# Reading an antibody interface with a Lar family protein

A tryptophan near the end of the target chain offers an antibody a broad aromatic surface, in a site made mostly of loops and rich in cysteine. The target is a Lar family restriction alleviation protein from Cytophagales, possibly a single domain of it.

Target sequence: MLELTTTKRVGRRQFHFKVQGTSFHDTIAEYDRLSFPDVPACGLCGSDNLDLASRVAQDKFKYTSVKCLNCRGDVTFGKTQKDEQTVFLRRKENGELDWQAWKKEDK

Starting antibody Fv: VH: QVQLQESGPGLVKPSETLSLTCTVSGFSLTNAVLHWVRQAPGKGLEWLGVIVGEDWDLYNTPFTSRLTISVDTSKNQFSLKLSSVTAADTAVYYCARRTLGPGDHWGQGTLVTVSS VL: EIVLTQSPDFQSVTPKEKVTITCRASQSISKHLHWYQQKPDQSPKLLIKHATTLQSGIPSRFSGSGSGTDFTLTINSLEAEDAATYYCQQNYDLPLTFGQGTKLEIK

Co-folded model of the target and the binder:
Amino acid sequence: MLELTTTKRVGRRQFHFKVQGTSFHDTIAEYDRLSFPDVPACGLCGSDNLDLASRVAQDKFKYTSVKCLNCRGDVTFGKTQKDEQTVFLRRKENGELDWQAWKKEDK
Amino acid sequence: QVQLQESGPGLVKPSETLSLTCTVSGFSLTNAVLHWVRQAPGKGLEWLGVIVGEDWDLYNTPFTSRLTISVDTSKNQFSLKLSSVTAADTAVYYCARRTLGPGDHWGQGTLVTVSS
Amino acid sequence: EIVLTQSPDFQSVTPKEKVTITCRASQSISKHLHWYQQKPDQSPKLLIKHATTLQSGIPSRFSGSGSGTDFTLTINSLEAEDAATYYCQQNYDLPLTFGQGTKLEIK
């Protein structure tokens, strides 16, 4: 059993991830599933007061995001179509992270 | 080309509601971060509050009971209403765009005088 | 609430001299400190963001330094057009706050 530890910066917070595999190849494959970059600041307000967040919509759909605790803007994690264990941060068509303002009707 | 312009009455009577509008161009209001800041004559800058998108707002503590900030996306405007004004509310009022941090885009400011 | 205290409140300065204005925060704000210039009857103008980053179109005689609680704006060779009031401003946490201002005059 091989282990690899990696750190992702989310604003002023750091999150440490351990991945495991039965071989070097499998361990690196698990590491590659964490396909999101460090996020130094909120794309709306510029604050580094960011956190990882989760929610369940309609009692059924599970979502995770990078959330700004200052302005409540967020960018949602997506999953690849072929491998739902690989996560990435959603991007606009221009390639920038898809930061969205908080909307009241989405609670 | 980003532009912001404040408008409203220059004179408001005590106890009435001060209403100002900021008309914007050159950016979408959908995810915008928009502030109101004021400056009493000869005094420093005072942050009043912010709206982010259409629904998330936060007001500076002294103003939480009197201040409302809102957005009208169909008119490219956001507005300020300050109720129960006194002479202490006499100031130049600025609208500003961008972040809860450094904003590069300020309106020209509009003087509002509260006087009987 | 984070209080920003500037020093001095007022300074009368000979042209071509070096000017230093300080801003102290009541708690650490990392590099989330910004400097504005305001001339009479004008809106504030951003000079420096994130403690040290000079904005486009601002003369290189302006510089900023500091991190944490102690920040400095420096004008290395004062020109007559630099007569203005200068404000520091933080966005580390809400509410946003400004320093009380430093008025510079030319002798």

All structures and outcomes here are computed predictions, not measurements. Numbering runs sequentially along each chain, without an antibody scheme. Binder residues are marked heavy or light, and the rest belong to the target.

That tryptophan is W102, which initially meets heavy D55 and W56 in CDR-H2. Nearby, heavy V52 rests against target C71 and heavy V33 against target L44, while the light chain reaches target R12 and D48.

## 1. Heavy R98Q

Heavy R98Q is predicted to enhance affinity over the start. In CDR-H3, arginine only grazes target L44, whereas glutamine hydrogen-bonds to the backbone of target C45. Heavy N31 and L100 also gain contacts along this loop, suggesting that the shorter, neutral side chain lets it settle closer. This candidate becomes the current lead.

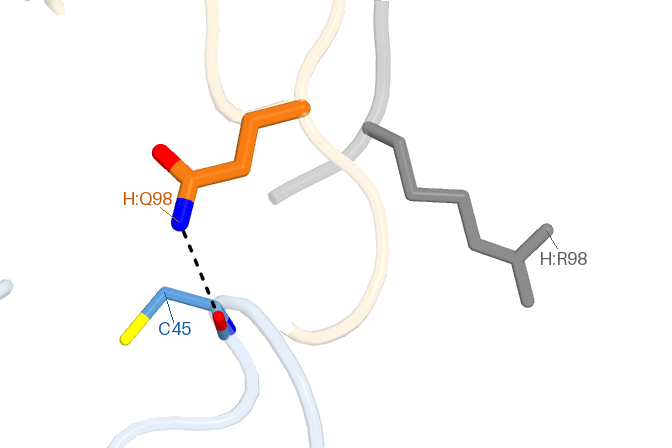
Heavy R98Q beside target C45, with the old side chain gray, the new one orange and target residues blue. The close-ups each come from a single predicted structure, whose polar contacts are dashed; the text goes by what most predictions agree on, which may be fewer bonds.

## 2. Light N91I

After light N91I, predicted affinity falls far below that of the current lead. The CDR-L3 asparagine lightly touches target C45 and N70. With isoleucine, the antibody cannot be placed reliably, so contacts cannot explain the loss. The edit is dropped.

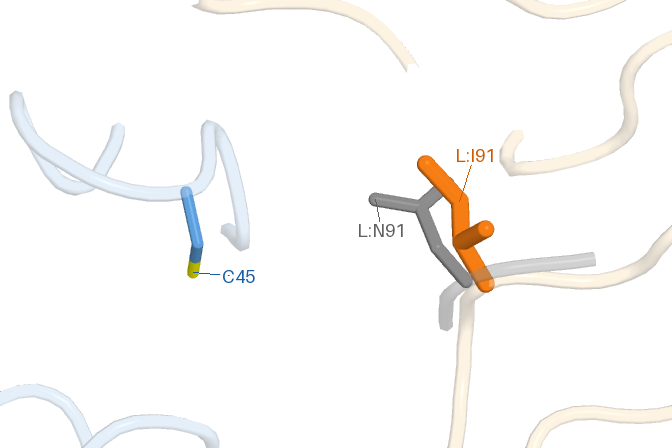
Light N91I, laid onto the earlier design's pose, near target C45.

## 3. Light D93N

The light D93N candidate is expected to bind worse than the current lead. Aspartate in CDR-L3 forms a salt bridge with target R12, which neutral asparagine reduces to a hydrogen bond. Light Y92 also loses a hydrogen bond to that arginine. The negative charge appears useful, and aspartate stays.

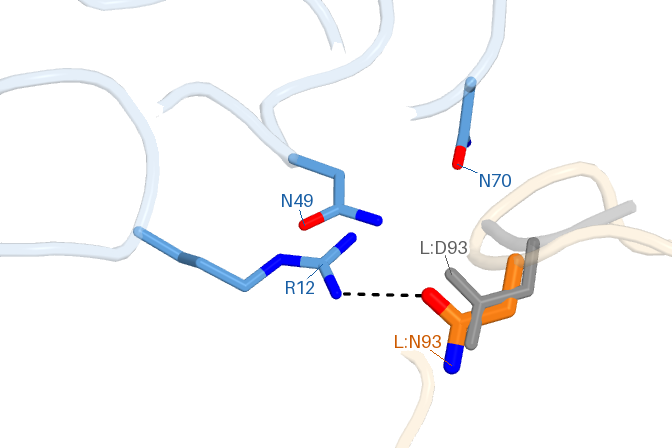
Light D93N with target R12, N49 and N70.

## 4. Heavy G103F / light N91S

For heavy G103F / light N91S, the prediction is improved binding. Heavy position 103, in CDR-H3, makes no consistent target contact before or after. The small light-chain serine still brushes target N70 but no longer C45. These contacts do not explain the gain, and neither edit can claim it alone. Both enter the current lead.

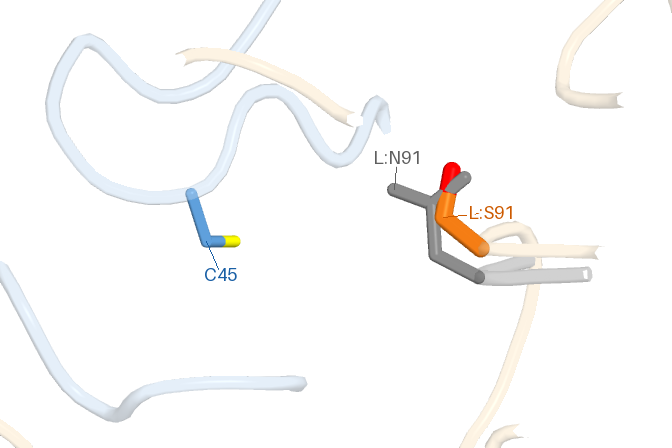
Light N91S near target C45.

## 5. Heavy V33S

Heavy V33S is predicted to lower affinity sharply. In CDR-H1, valine sits against target L44 and C45, which serine hardly reaches. Heavy V52 picks up target L44, but light Y92 loses its backbone hydrogen bond to target N70. The leucine probably needs a nonpolar partner here, and valine stays.

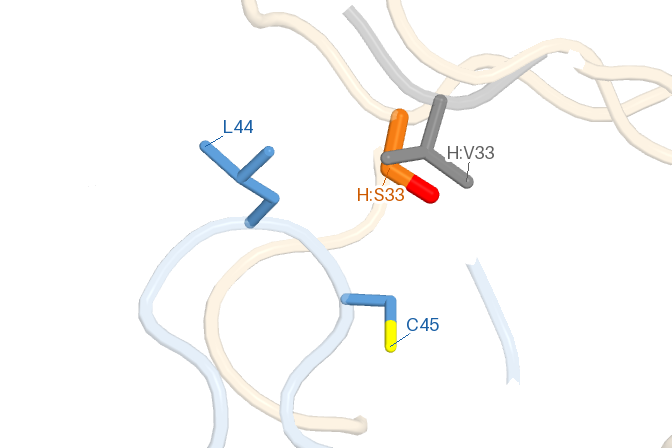
Heavy V33S with target L44 and C45.

## 6. Heavy W56R/Q98M

Following heavy W56R/Q98M, computed affinity decreases greatly. The edits remove an aromatic ring lying against target C71, R72 and W102, and an amide bonded to target C45. Arginine might be repelled by target R72, but no trustworthy pose emerges to support that idea. Neither edit is kept.

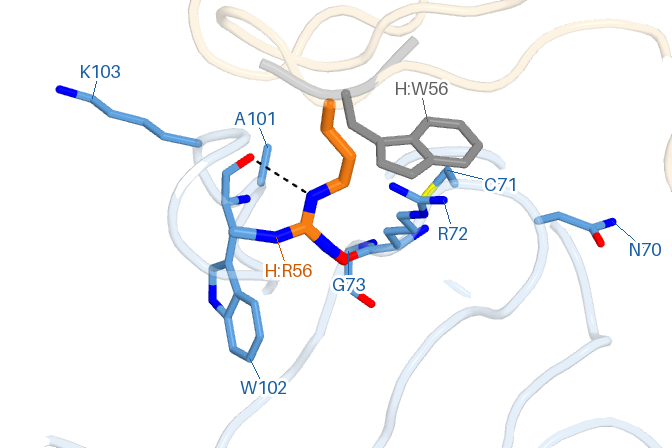
Heavy W56R amid target N70, C71, R72 and W102.

## 7. Heavy V33A/G53L

The heavy V33A/G53L candidate is modelled as binding far worse. Alanine shortens the side chain covering target L44 and C45, while leucine adds bulk where a CDR-H2 glycine skims target A101. Lost packing or crowding could be responsible, though the pose is too uncertain to tell. The current lead stands.

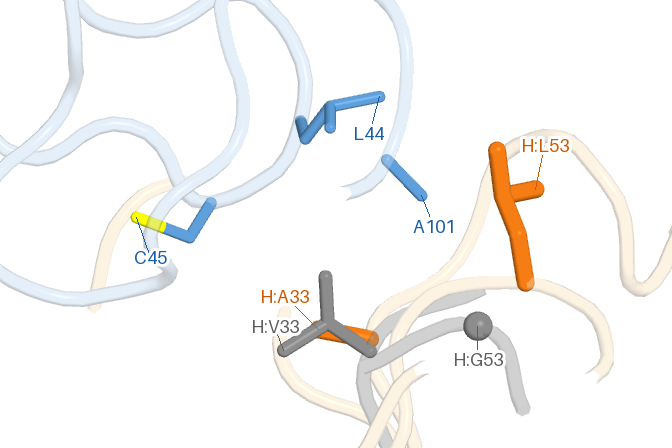
Heavy V33A/G53L with target L44, C45 and A101.

## 8. Heavy V52S

For heavy V52S, the prediction is weakened binding. Serine keeps little of valine's contact with target C71. The CDR-H2 contacts also rearrange, with heavy E54 engaging target W102 through K104 as heavy D55 loses contacts there. Valine's nonpolar bulk may help seat the loop, and it is retained.

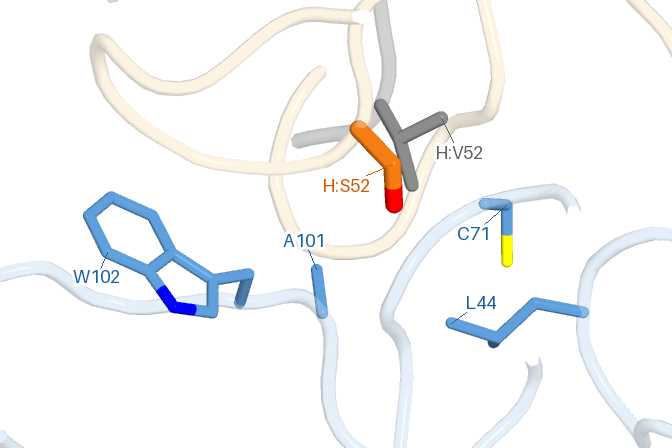
Heavy V52S with target L44, C71, A101 and W102.

## 9. Heavy W56S/L58I

Heavy W56S/L58I is predicted to roughly preserve affinity. Serine gives up the ring's broad coverage but hydrogen-bonds to the backbone of target C71 and still touches W102. Isoleucine meets target C71 and R72, where leucine had no stable contact, and may compensate. With no clear gain, the current lead is unchanged.

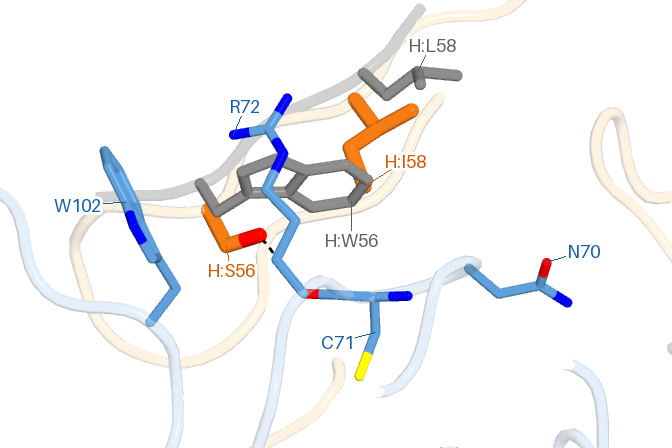
Heavy W56S/L58I with target N70, C71, R72 and W102.

## 10. Heavy T30F

After heavy T30F, expected affinity stays about level. Threonine and phenylalanine alike only skim target A101 and K103, so this CDR-H1 position seems too peripheral for a ring to matter. The edit is not carried forward.

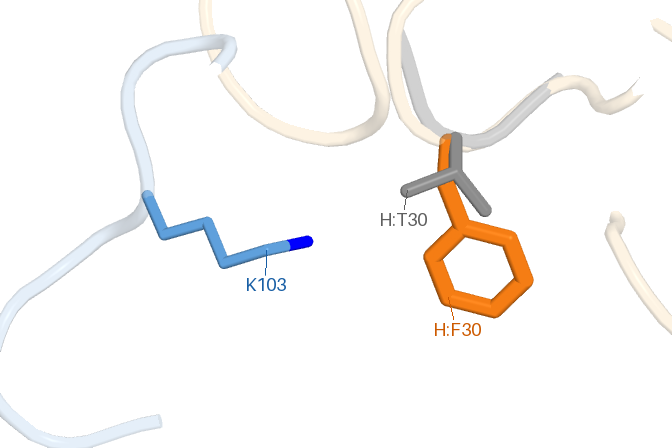
Heavy T30F near target K103.

## 11. Heavy E54Q / light S91I

The heavy E54Q / light S91I candidate is predicted to bind better and becomes the current lead. Heavy position 54 has no lasting target contact in either form. Light I91 extends serine's faint contact with target N70 to C45, G46 and S47, while heavy L100 loses target G46.

Isoleucine at this position fares badly in candidate 2, which lacks heavy F103 and Q54. Its effect therefore seems to depend on its surroundings, and the gain belongs to the pair of edits.

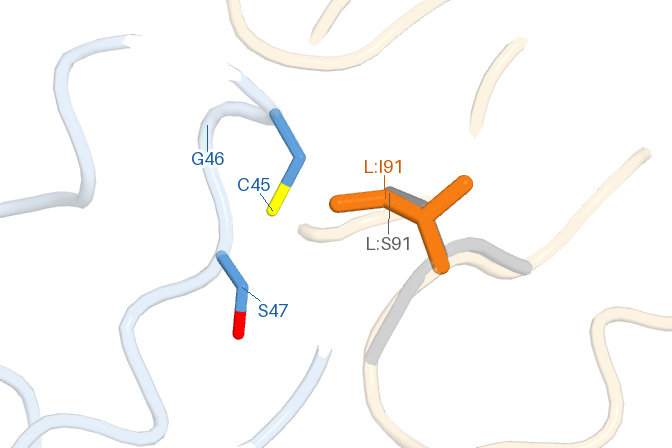
Light S91I with target C45, G46 and S47.

## 12. Heavy Q98R/L100V

For heavy Q98R/L100V, the prediction is much weaker binding. Arginine keeps glutamine's contacts with target C45, so that hydrogen bond alone cannot explain glutamine's earlier advantage. Valine touches target G43 and G46 but lacks leucine's main-chain hydrogen bond with target L44. CDR-H3 may fit less well, and both edits are dropped.

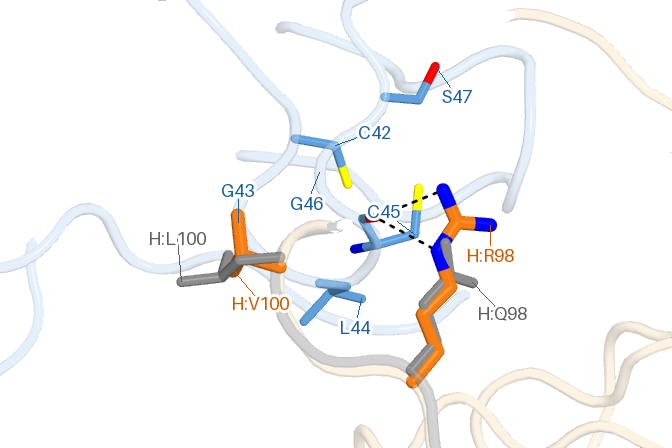
Heavy Q98R/L100V along target C42 through S47.

## 13. Heavy W56S / light D93N

Heavy W56S / light D93N is predicted to lower affinity. Serine trades much of the ring's packing for hydrogen bonds to target C71 and R72, and heavy D57 gains a salt bridge to the latter. However, the salt bridge to target R12 disappears, as does heavy L100's bond to target L44. Given candidate 3, the light edit could account for the decline. Neither is kept.

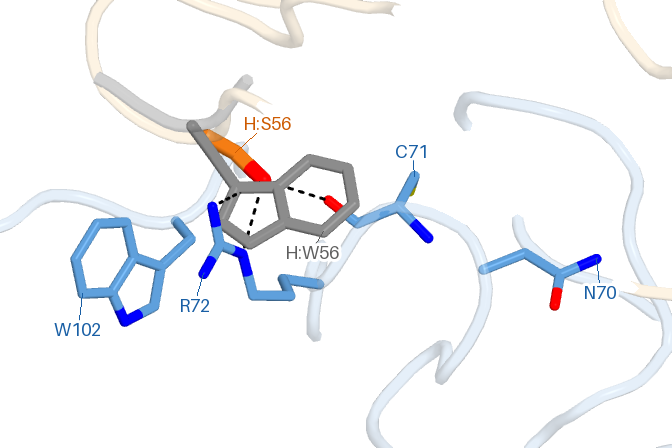
Heavy W56S with target N70, C71, R72 and W102.

## 14. Heavy D55Y / light Y92E

Following heavy D55Y / light Y92E, modelled affinity drops steeply. Heavy Y55 loses aspartate's contact with target K103 and its hydrogen bond to the K104 backbone. Light E92 forms a salt bridge with target R12, where tyrosine rested, but sits close to the like charge of target D48. The pose shifts and light D93 loses its own salt bridge, suggesting competition for the arginine. The current lead stands.

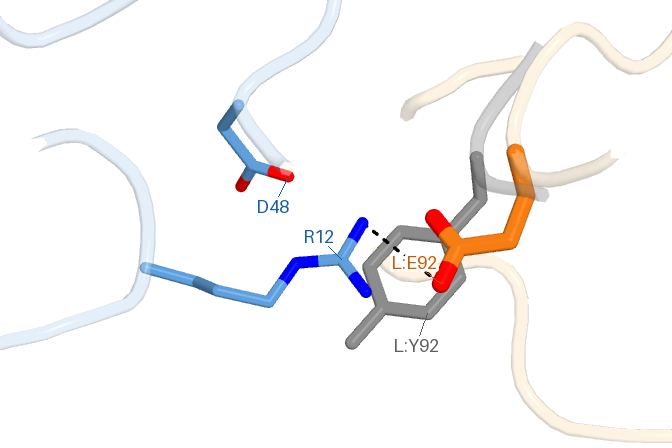
Light Y92E with target R12 and D48.

## 15. Heavy V52Q/W56P

The heavy V52Q/W56P candidate is expected to bind far worse. Glutamine leaves target C71 for A101 and W102, and proline holds none of tryptophan's contacts. Heavy D55 also releases target K103 and K104. Proline's constrained backbone may distort CDR-H2, and new contacts from heavy V33 and L58 apparently fail to compensate. Both edits are dropped.

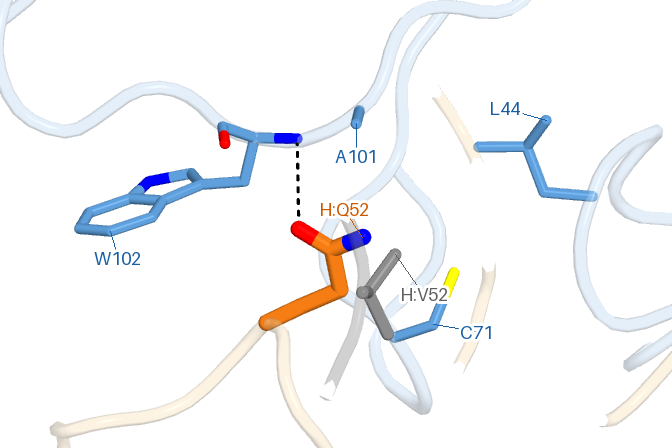
Heavy V52Q with target L44, C71, A101 and W102.

## 16. Heavy D55N / light L94V

For heavy D55N / light L94V, the prediction is weakened binding. Asparagine keeps target W102 but loses K103 and K104, including the backbone hydrogen bond. Light position 94 meets target N70 either way. Aspartate plausibly suits this lysine-bearing stretch better, though the edits are not tested separately. Neither is kept.

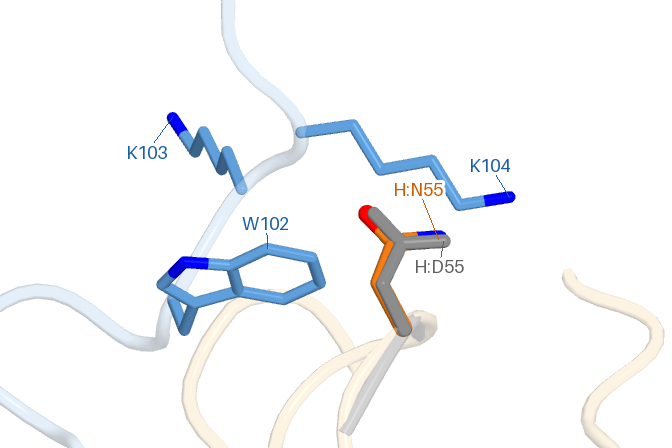
Heavy D55N with target W102, K103 and K104.

## 17. Heavy Q98G/L100F

Heavy Q98G/L100F is predicted to lower affinity greatly. Glycine loses glutamine's hold on target C45 and merely grazes L44, while phenylalanine preserves leucine's contacts with target G43 and L44. The missing glutamine is the likelier cause, although the larger ring may contribute. The current lead stands.

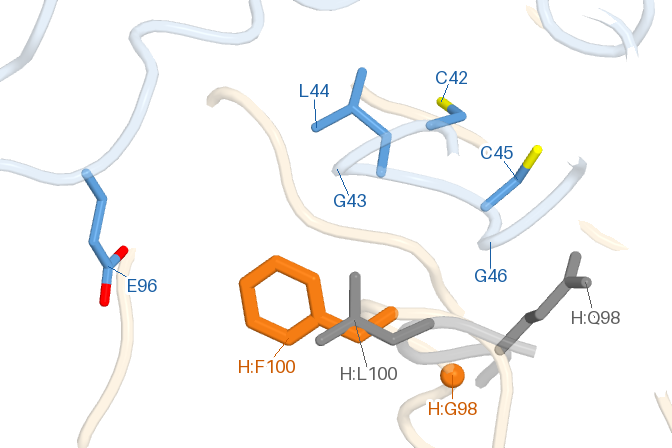
Heavy Q98G/L100F with target C42 through G46 and E96.

## What the predictions favor

The best design overall is candidate 11, which carries heavy E54Q/R98Q/G103F and light N91I relative to the start. Its predicted binding is far better than the starting antibody's, and its interface is modelled with confidence.

Final sequence: VH: QVQLQESGPGLVKPSETLSLTCTVSGFSLTNAVLHWVRQAPGKGLEWLGVIVGQDWDLYNTPFTSRLTISVDTSKNQFSLKLSSVTAADTAVYYCARQTLGPFDHWGQGTLVTVSS VL: EIVLTQSPDFQSVTPKEKVTITCRASQSISKHLHWYQQKPDQSPKLLIKHATTLQSGIPSRFSGSGSGTDFTLTINSLEAEDAATYYCQQIYDLPLTFGQGTKLEIK

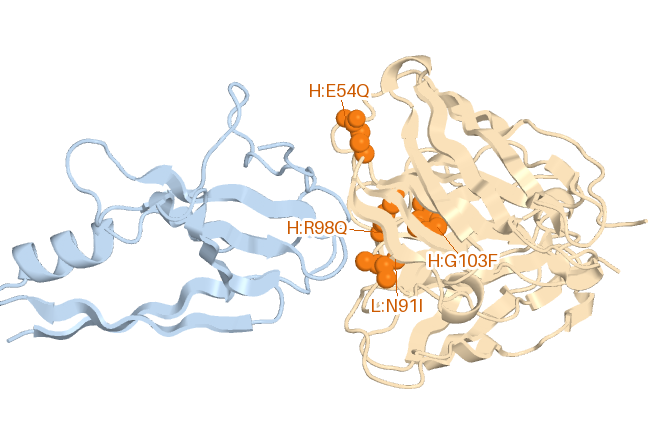
The final complex, with the target pale blue, the binder pale orange and side chains that differ from the start as orange spheres.

The predictions favor a close fit to the target loop around L44 and C45. Heavy V33 supplies nonpolar contact, heavy Q98 offers a neutral hydrogen-bonding side chain, and heavy L100 and G101 pair with the target main chain. In CDR-H2, they favor nonpolar heavy V52 against target C71 and acidic heavy D55 beside target W102 through K104. Heavy W56 covers target C71, R72 and W102, although serine there does about as well when paired with heavy I58.

On the light chain, the favored arrangement puts acidic light D93 and aromatic light Y92 against target R12. Light I91 is favored only in the company of heavy Q54 and F103.

The predictions argue against serine at heavy 33 or 52 and against neutralizing light D93. More tentatively, because the evidence comes from paired edits, they also discourage replacing heavy D55, putting proline or arginine at heavy 56, removing the side chain at heavy 98, and adding negative charge near target D48.